User: The target is C3 and PZP-like alpha-2-macroglobulin domain-containing protein 8, from Saccostrea cucullata.

Target sequence: SSGSNENINLPPKYRYHYLDDYLTFHSFIIKEKRIKFEVMGCNDAHLILSESRTDSVNAYEIVIGGWKNNQSVIRIDKQGQAMANASHSPLSCNTFKPFWVSWENGTIETGEGKEIGNGKFMKWTDPKPHTVNFIGISSWHTAEAHWKFNKDPYNATFWLGGTDLEHSRHYTNWLPDEPKYPITDGHCIHLSLDRDFRWATDNCTLKRNFICELDTSLVSTNADSG

Starting binder: MELLEYSQKPGSAIRDFEFRSPKTGEIFFMFVRRRPDRVTVTAVDEDQNPVNKDDAKELLAAAREVFGDLLPGVTVADIAREMGLTEEDWR

This is the structural model for those sequences.
Amino acid sequence: SSGSNENINLPPKYRYHYLDDYLTFHSFIIKEKRIKFEVMGCNDAHLILSESRTDSVNAYEIVIGGWKNNQSVIRIDKQGQAMANASHSPLSCNTFKPFWVSWENGTIETGEGKEIGNGKFMKWTDPKPHTVNFIGISSWHTAEAHWKFNKDPYNATFWLGGTDLEHSRHYTNWLPDEPKYPITDGHCIHLSLDRDFRWATDNCTLKRNFICELDTSLVSTNADSG
Amino acid sequence: MELLEYSQKPGSAIRDFEFRSPKTGEIFFMFVRRRPDRVTVTAVDEDQNPVNKDDAKELLAAAREVFGDLLPGVTVADIAREMGLTEEDWR
């Protein structure tokens, strides 16, 4: 058996980053069974509504602007069977576009707009619904997406870069050299009051599942080969 | 097929792979999942289009070299069947 396998433990760029690690209002979203967000990116903004922090079973995957921004789908489980789709180009490379997703009583709905119910473009009712306890975001391959999540009175803006094994190692390398990374200018996810360990805490949490792209400023989905 | 990345999540019923074809430089993704009643396999290219049979054969062979037993409790035969491969294609 050959030596270290750290290079192969880095997460693929289509791996999910779970929002309970980032949003103080995650439990409110789960209780209300709907989420509003904005995305800026050329293609492939992926959302998963999952029973557990594993993305294997009992999950609904919503792909917004897949296939080079030409189609959206609702899948049963990650990379599973598509149960609904829309032919459209909903994303923009340089402008945040607003979206919402709801999952009340096993009915998954997705729309474009600032208000729940507006601009609905996909709907599917699961005849045997499961619970949704976690929400994750991701992208595809080299795609990058920036996400904004709002809940009055707190708003969270963060960047999540999806990445391959080597991209994630690059993030890790610059993180240790920057324990004084300026988080006061709005570049970090505010899940902790400790300025230094906010950065480390995010990394440690994501590493438990696989090596993830880790960014404490704006969260965007970076689908680096990975 | 050259392995670029693979991953698994503790407690997960999945294996995800990323490979590069040495012949063409193309990137392929393979997602193997164990469900309560079956295994499912999705194999796609960079544009999320399904791979052809020849690429599927190479992907399966390469994935087996990484883990051997791609998911606990799932046979190579089950995975091959989900990829549209016959027994002759992977033996």
């Amino acid at each position: 058996s050959s030596g270290s396998n750290e290079n192969i433990n880095l997460p693929p760029k289509y791996r999910y980053h779970y929002l309970d690690d980032y949003l103080t209002f995650h439990s409110f979203i789960i209780k209300e069974k709907r989420i509003k967000f904005e995305v800026m990116g050329c293609n492939d903004a992926h959302l998963i509504l999952s029973e557990s922090r594993t993305d294997s079973v009992n999950a609904y995957e919503i792909v917004i602007g897949g296939w080079k921004n030409n189609q959206s789908v609702i899948r049963i489980d990650k990379q599973g069977q598509a149960m609904a789709n829309a032919s459209h180009s909903p994303l923009s490379c340089n402008t945040f576009k607003p979206f919402w997703v709801s999952w009340e009583n096993g009915t998954i709905e997705t729309g474009e707009g600032k208000e729940i119910g507006n601009g609905k473009f996909m709907k599917w009712t699961d005849p045997k619904p499961h619970t949704v306890n976690f929400i994750g975001i991701s992208s595809w391959h080299t795609a990058e997406a920036h996400w904004k999540f709002n809940k009055d009175p707190y708003n969270a803006t963060f960047w999540l870069g999806g990445t391959d094994l080597e991209h994630s190692r690059h993030y890790t390398n610059w993180l240790p050299d920057e324990p004084k990374y300026p988080i006061t200018d709005g570049h970090c996810i505010h899940l902790s009051l400790d300025r230094d360990f906010r950065w480390a805490t995010d990394n440690c949490t994501l590493k438990r599942n696989f090596i993830c792209e880790l960014d404490t400023s704006l969260v965007s989905t970076n689908a680096d080969s990975g | 097929m050259e392995l670029l990345e693979y991953s698994q999540k503790p407690g997960s019923a999945i294996r995800d792979f990323e490979f590069r074809s040495p012949k063409t430089g193309e990137i392929f993704f393979m997602f193997v999942r164990r469900r309560p009643d079956r295994v499912t396999v999705t194999a796609v290219d960079e544009d999320q289009n399904p791979v052809n049979k020849d690429d599927a054969k190479e992907l399966l062979a390469a994935a087996r070299e990484v883990f051997g037993d791609l998911l606990p409790g799932v046979t190579v035969a089950d995975i091959a069947r989900e990829m549209g491969l016959t027994e002759e294609d992977w033996r």

Model: All structures and outcomes here come from computation and interface scoring, not from experiments.

User: What does S7R+R33E do to the starting binder?

Model: It gives a large predicted loss. In the starting design, S7 on the first strand rests against target P12, and R33 on the third strand sits near the like charge of target K78. Reversing that charge looks attractive, but the mutant cannot be placed reliably on the target, and neither swap can be blamed alone.

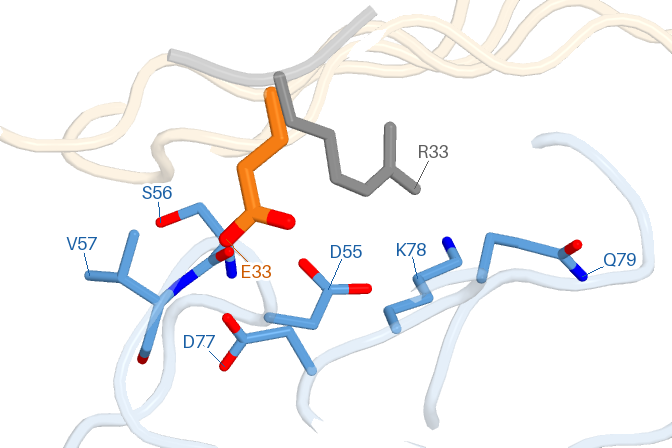
R33E is overlaid on the earlier pose near target D55, D77 and K78, with the old side chain gray, the new one orange and target residues blue. Throughout, dashed lines are the polar contacts of just the one model drawn; some don't hold up in repeat predictions, and the text doesn't count them.

User: What about F29T, on the third strand?

Model: Predicted binding is reduced. F29 lies against target Y14, W140 and H141, whereas the mutant has no dependable pose. A small, polar threonine probably cannot cover this aromatic patch as a phenyl ring does.

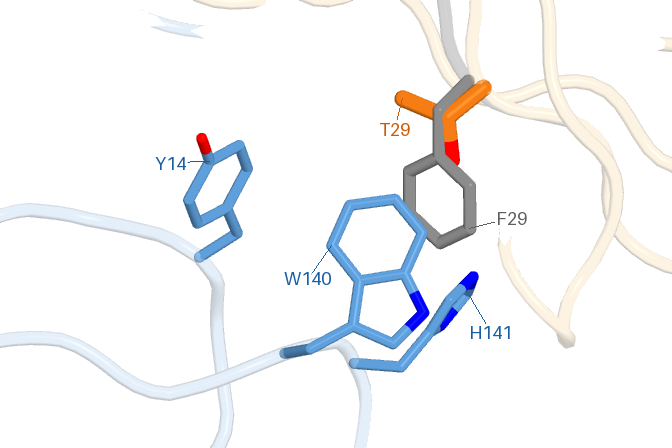
F29T is shown with target Y14, W140 and H141.

User: How does the loop swap Q48L fare?

Model: This mutant is expected to be a weaker binder. Q48 hydrogen-bonds to target D44 while lying against target W67 and W140. Leucine could suit the tryptophans but cannot make that bond, which may be why the mutant's placement is uncertain.

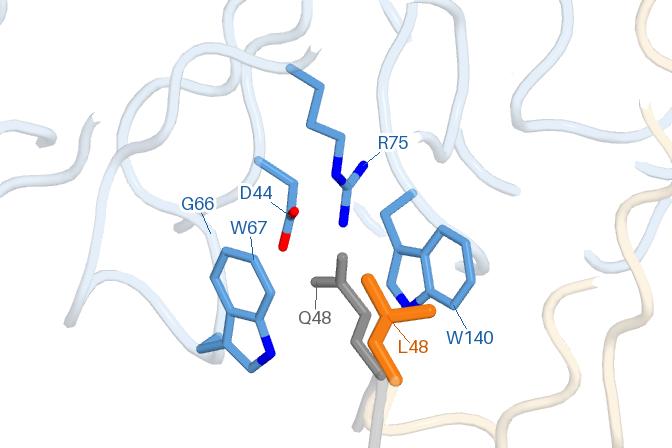
Q48L is overlaid on the earlier pose beside target D44, W67 and W140.

User: And A13S+D16E?

Model: That is a large predicted gain, and it becomes the best design so far. Loop residue 13 only grazes target S56, before and after. On the second strand, the longer E16 keeps the salt bridge to target K78, though it approaches the negative target D55. The binder shifts, gaining a salt bridge from E5 to target K13, while its Y6 leaves target I8, F29 leaves target Y14, and E46 loses a hydrogen bond to target H141. The new seating may explain the gain, but neither swap is tested alone.

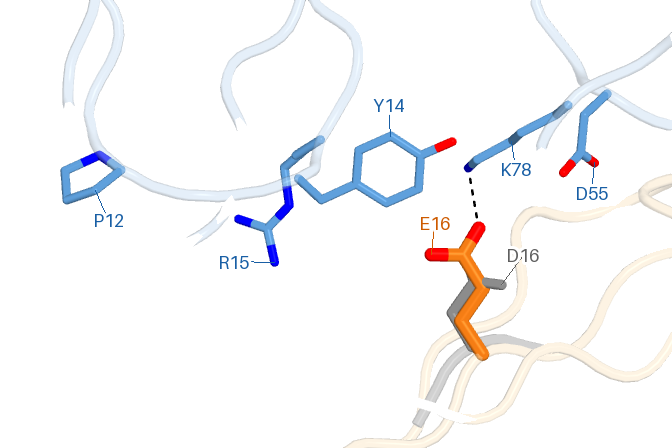
D16E is shown with target Y14, D55 and K78.

User: With those two swaps in place, what does D45P+Q48Y do?

Model: It is far inferior by the score. D45, on the fourth strand, only brushes target W140, but Q48 hydrogen-bonds to target D44 and nestles against target W67 and W140. No reliable pose emerges for the mutant. Tyrosine may be too bulky for that niche, or proline may distort the strand.

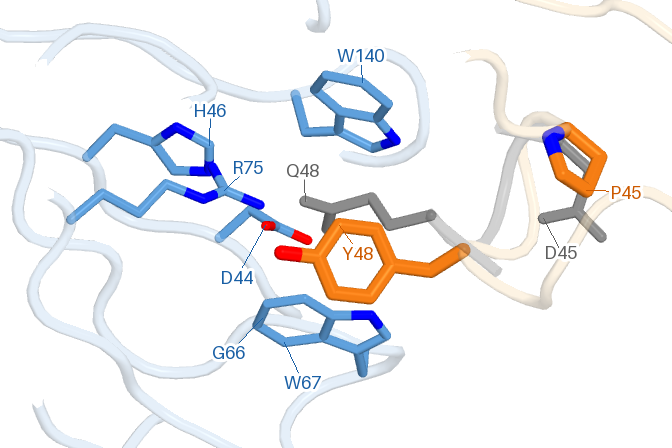
D45P+Q48Y is overlaid on the earlier pose near target D44, W67 and W140.

User: What happens with D47L+N49W, on either side of Q48?

Model: Predicted binding is sharply reduced. D47 forms a salt bridge with target K68, and N49 makes glancing contact with target W67. Leucine gives up the charge pair and tryptophan adds considerable bulk. Either could be responsible, and the modelled complex is too uncertain to show new contacts.

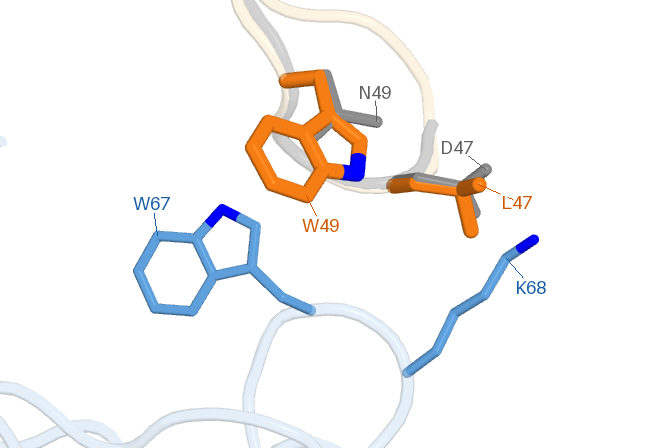
D47L+N49W is overlaid on the earlier pose beside target W67 and K68.

User: How about R35Y, on the third strand?

Model: Predicted binding is improved, so R35Y joins A13S+D16E in the best design so far. Arginine forms a salt bridge with target D77, whereas tyrosine hydrogen-bonds to it and also leans on target V57. The ring and hydroxyl seem to suit a spot where nonpolar and acidic side chains meet.

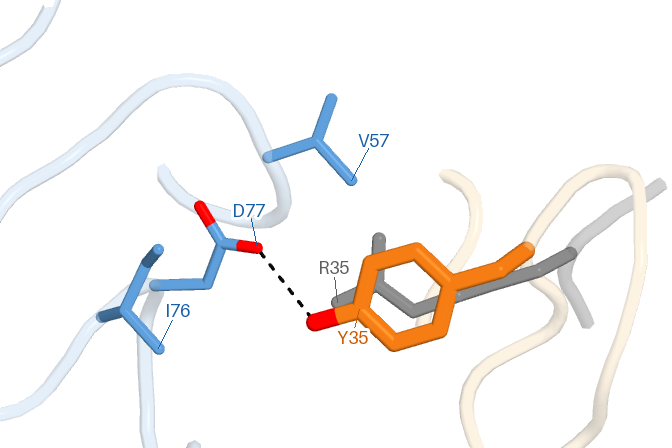
R35Y is shown with target V57, I76 and D77.

User: What does the loop swap S12P do?

Model: It brings a predicted loss. S12 only skims target S56, and proline makes no lasting contact, but the neighbouring binder residue S13 loses its backbone hydrogen bond to target S56. Proline's restricted backbone probably bends the loop away from a useful shape.

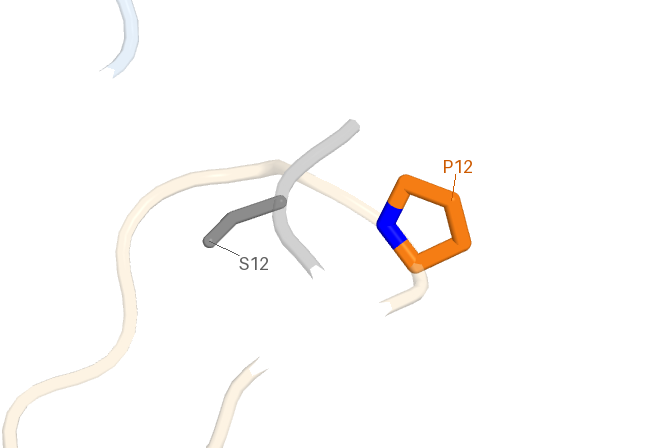
S12P is shown with the old binder overlaid on the new pose and no target residue near enough to draw.

User: What if R33E is made by itself?

Model: The mutant is expected to be a much weaker binder. In the best design so far, R33 hydrogen-bonds to the backbone of target S56 and K78, and with glutamate there is no trustworthy pose. Glutamate cannot donate those bonds, and the nearby target D55 and D77 may repel it despite the positive K78.

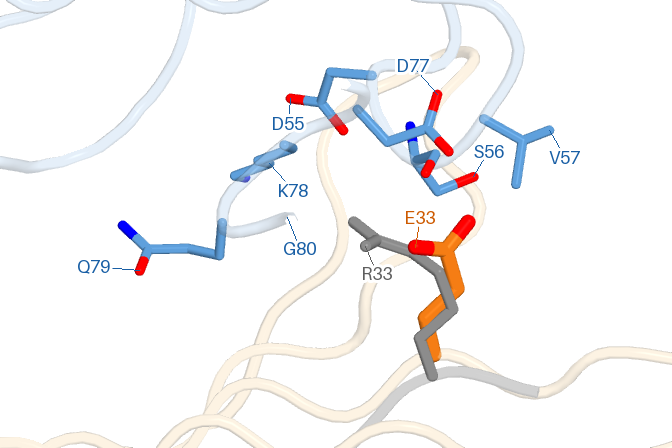
R33E is overlaid on the earlier pose among target D55, S56, D77 and K78.

User: And E16P+D45S?

Model: The predicted loss is large. P16 gives up the salt bridge to target K78, while residue 45 still just brushes target W140. Binder S13, I14 and R33 all lose contacts with target S56, although I14 gains packing against target K78 and R33 against target D77. The missing charge and a proline within a strand are plausible causes, though D45S may contribute.

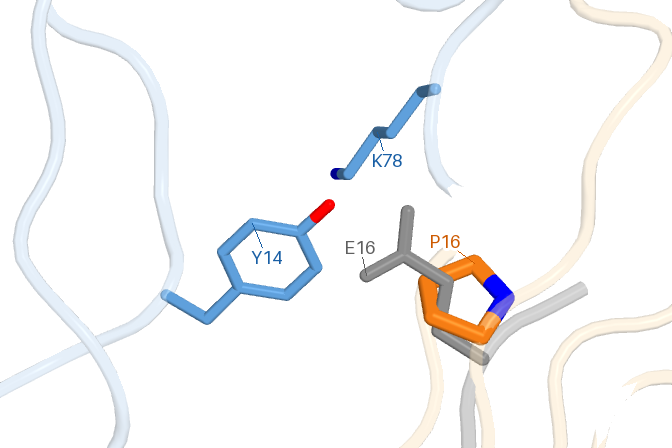
E16P is shown with target Y14 and K78.

User: How does R33V+D69G compare?

Model: Predicted binding is essentially unchanged, and the swaps are not kept. Valine drops arginine's hydrogen bonds and scarcely reaches target V57 and K78, while residue 69, in the first helix, has no steady contact either way. New contacts from binder K9, S12 and I14 to target D55, T54 and K78, respectively, may compensate. Arginine thus appears dispensable, which suggests that R33E suffers mainly from its negative charge.

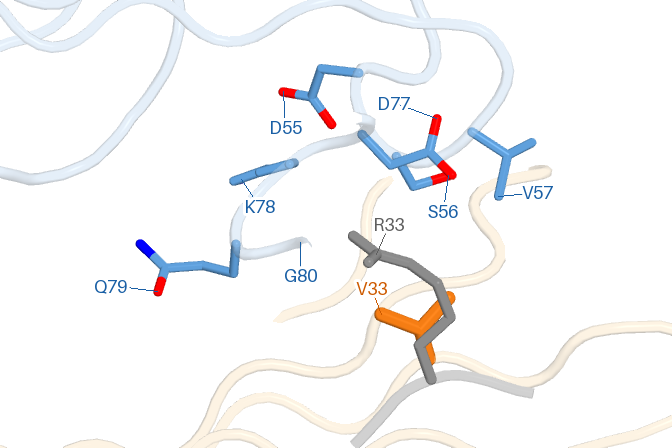
R33V is shown with target S56, V57, D77 and K78.

User: What about R33V+Y35N?

Model: This pairing is inferior by the score. V33 again hardly reaches target K78, and the short N35 loses tyrosine's contacts with target V57 and D77. Binder S13 also loses its backbone bond to target S56. Since R33V is tolerated in the previous mutant, Y35N is the likelier cause, though it is not tested alone.

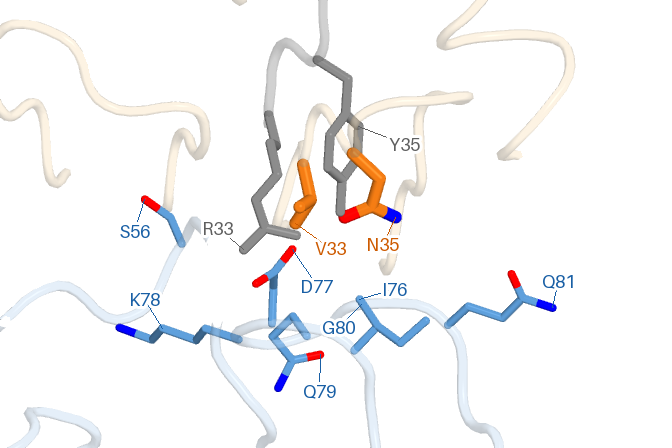
R33V+Y35N is shown with target S56, D77 and K78.

User: What comes of F29I+V44Y, on the third and fourth strands?

Model: Predicted binding is greatly reduced. I29 still meets target W140 and H141, and Y44 keeps valine's contact with W140 while adding a hydrogen bond to target Q79. Binder I14 slips off target S56, but the contacts do not readily explain so large a drop. The new shapes may simply fit less snugly around the tryptophan.

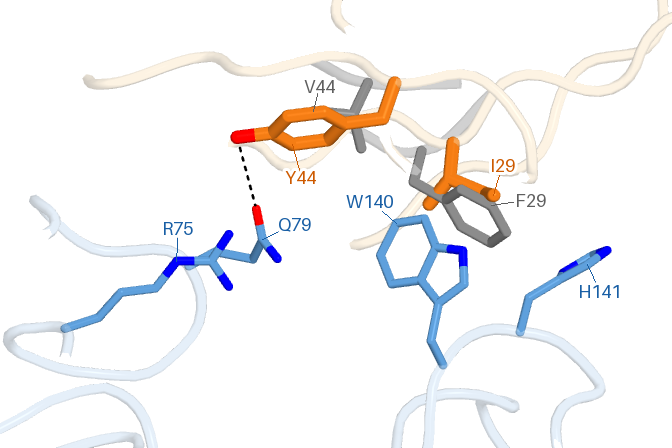
F29I+V44Y is shown with target Q79, W140 and H141.

User: And K9Q+F67Q?

Model: This mutant is expected to be a stronger binder, and both swaps enter the best design so far. In its loop, K9 only grazes target R53 and D55, whereas Q9 lies against target R15 and hydrogen-bonds to the backbone of target Y16. A neutral amide plausibly sits beside arginine more easily than lysine does. Binder G11 and S12 gain hydrogen bonds to target T54 and D55, and I14 meets target K78, although Y35 loses its contacts with target V57 and D77. Helix residue 67 makes no steady contact, but an indirect contribution remains possible.

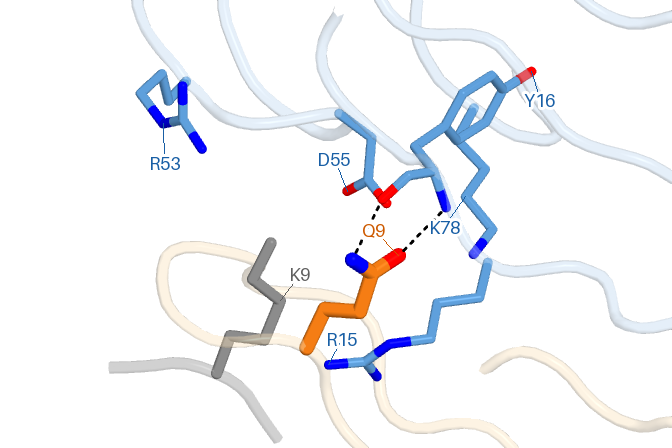
K9Q is shown with target R15, Y16, R53 and D55.

User: From there, what does Q9D+F31Q do?

Model: It causes a large predicted loss. D9 no longer engages target R15 or Y16. On the third strand, F31 packs against target Y14, Q79 and W140, while Q31 offers only a hydrogen bond to the backbone of target K78. The binder shifts, regaining contacts with target D77 and H141 but losing its loop's hydrogen bonds from G11, S12 and the S13 backbone. Both the missing ring and the displaced loop could matter.

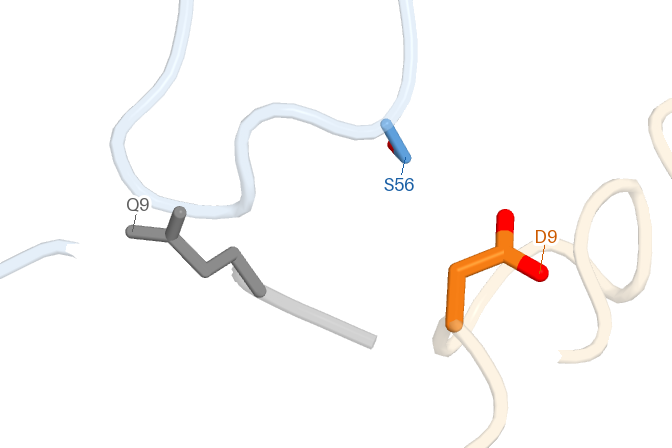
Q9D is shown with target S56, with the old binder overlaid on the new pose.

User: How does Q9Y+T42S fare?

Model: It is about level by the score, so the best design so far stands. Y9 still rests on target R15 but lacks the bond to target Y16. On the fourth strand, S42 hydrogen-bonds to target Q79, which threonine only brushes. Binder G11 and S12 add bonds to target D55 and S56 as I14 leaves S56, so the changes may cancel.

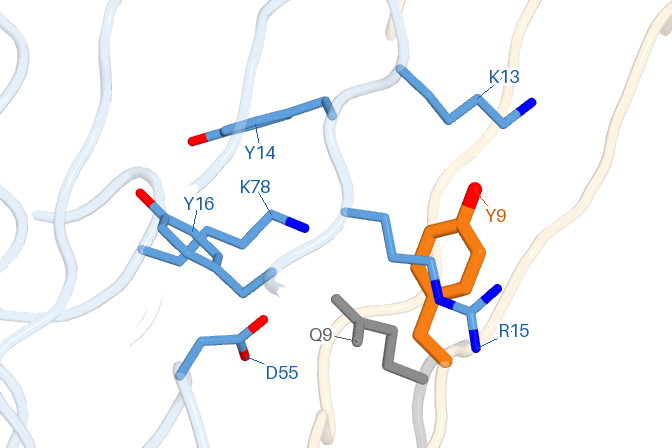
Q9Y is shown with target R15, Y16 and D55.

User: What about F31I?

Model: The mutant is far inferior by the score. Isoleucine keeps the contacts with target Y14 and Q79 but no longer reaches target W140. This single swap suggests that hydrophobicity is not enough here, and that the broad ring is needed to span the patch.

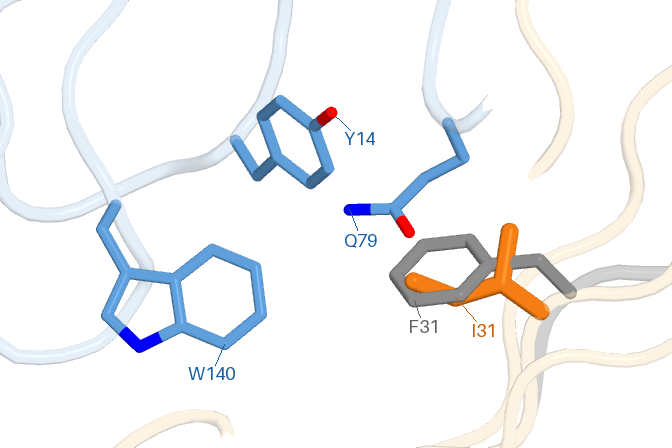
F31I is shown with target Y14, Q79 and W140.

User: And the loop swaps S13G+D47N?

Model: Predicted binding stays about the same, and neither is carried forward. G13 loses serine's side-chain hydrogen bond to target S56 but keeps the backbone one. N47 loses the salt bridge to target K68 but still lies against it. Neither the hydroxyl nor the charge seems essential, at least in this combination.

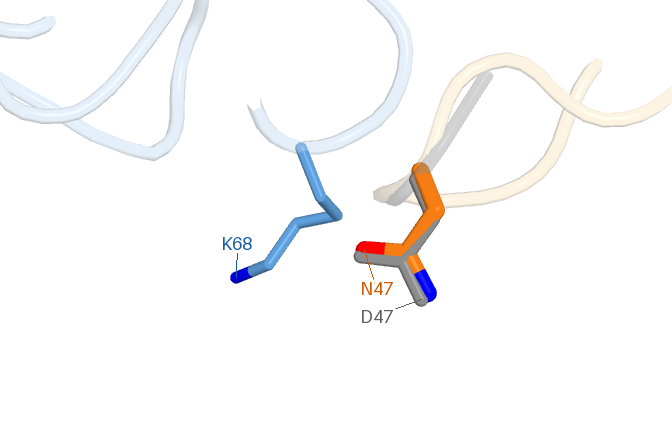
D47N is shown with target K68.

User: Which design is best overall?

Model: It carries K9Q+A13S+D16E+R35Y+F67Q, has a confidently modelled interface, and is expected to be a much stronger binder than the starting design.

Final sequence: MELLEYSQQPGSSIREFEFRSPKTGEIFFMFVRRYPDRVTVTAVDEDQNPVNKDDAKELLAAAREVQGDLLPGVTVADIAREMGLTEEDWR

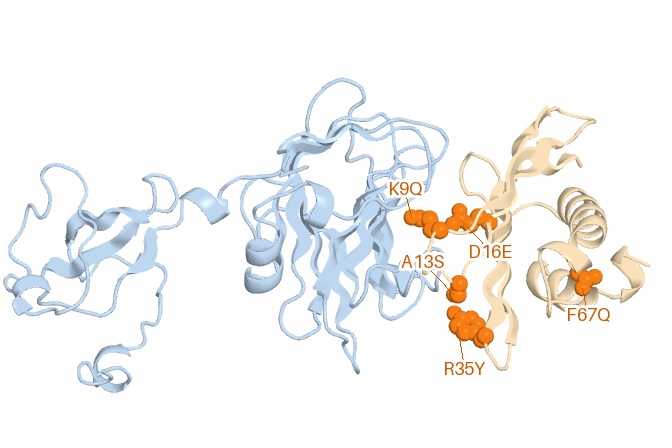
The whole final complex is shown with the target pale blue, the binder pale orange and the side chains that differ from the start as orange spheres.

User: What does this target want from a binder?

Model: The predictions favor close packing around target W140, supplied by binder F29, F31, V44 and Q48. Single swaps support phenylalanine at 29 and especially 31, along with glutamine at 48, which both lies against target W67 and hydrogen-bonds to target D44.

Around that core, they favor an acidic residue at binder position 16 facing target K78, a neutral residue at 9 that can rest on target R15, and a loop at 11 to 13 that hydrogen-bonds along target T54 to S56, though much of this evidence comes from paired swaps. Tyrosine is preferred to arginine at 35, even though its contacts do not persist in the final model. Binder positions 13, 33, 42 and 47 allow some variation.

The predictions argue against smaller replacements for those two phenylalanines, leucine at 48, proline at 12 and glutamate at 33, where the acidic neighbours appear to outweigh a nearby lysine. Strand prolines and bulky aromatics at 44, 48 or 49 also warrant caution, though they appear only in pairs with large predicted losses.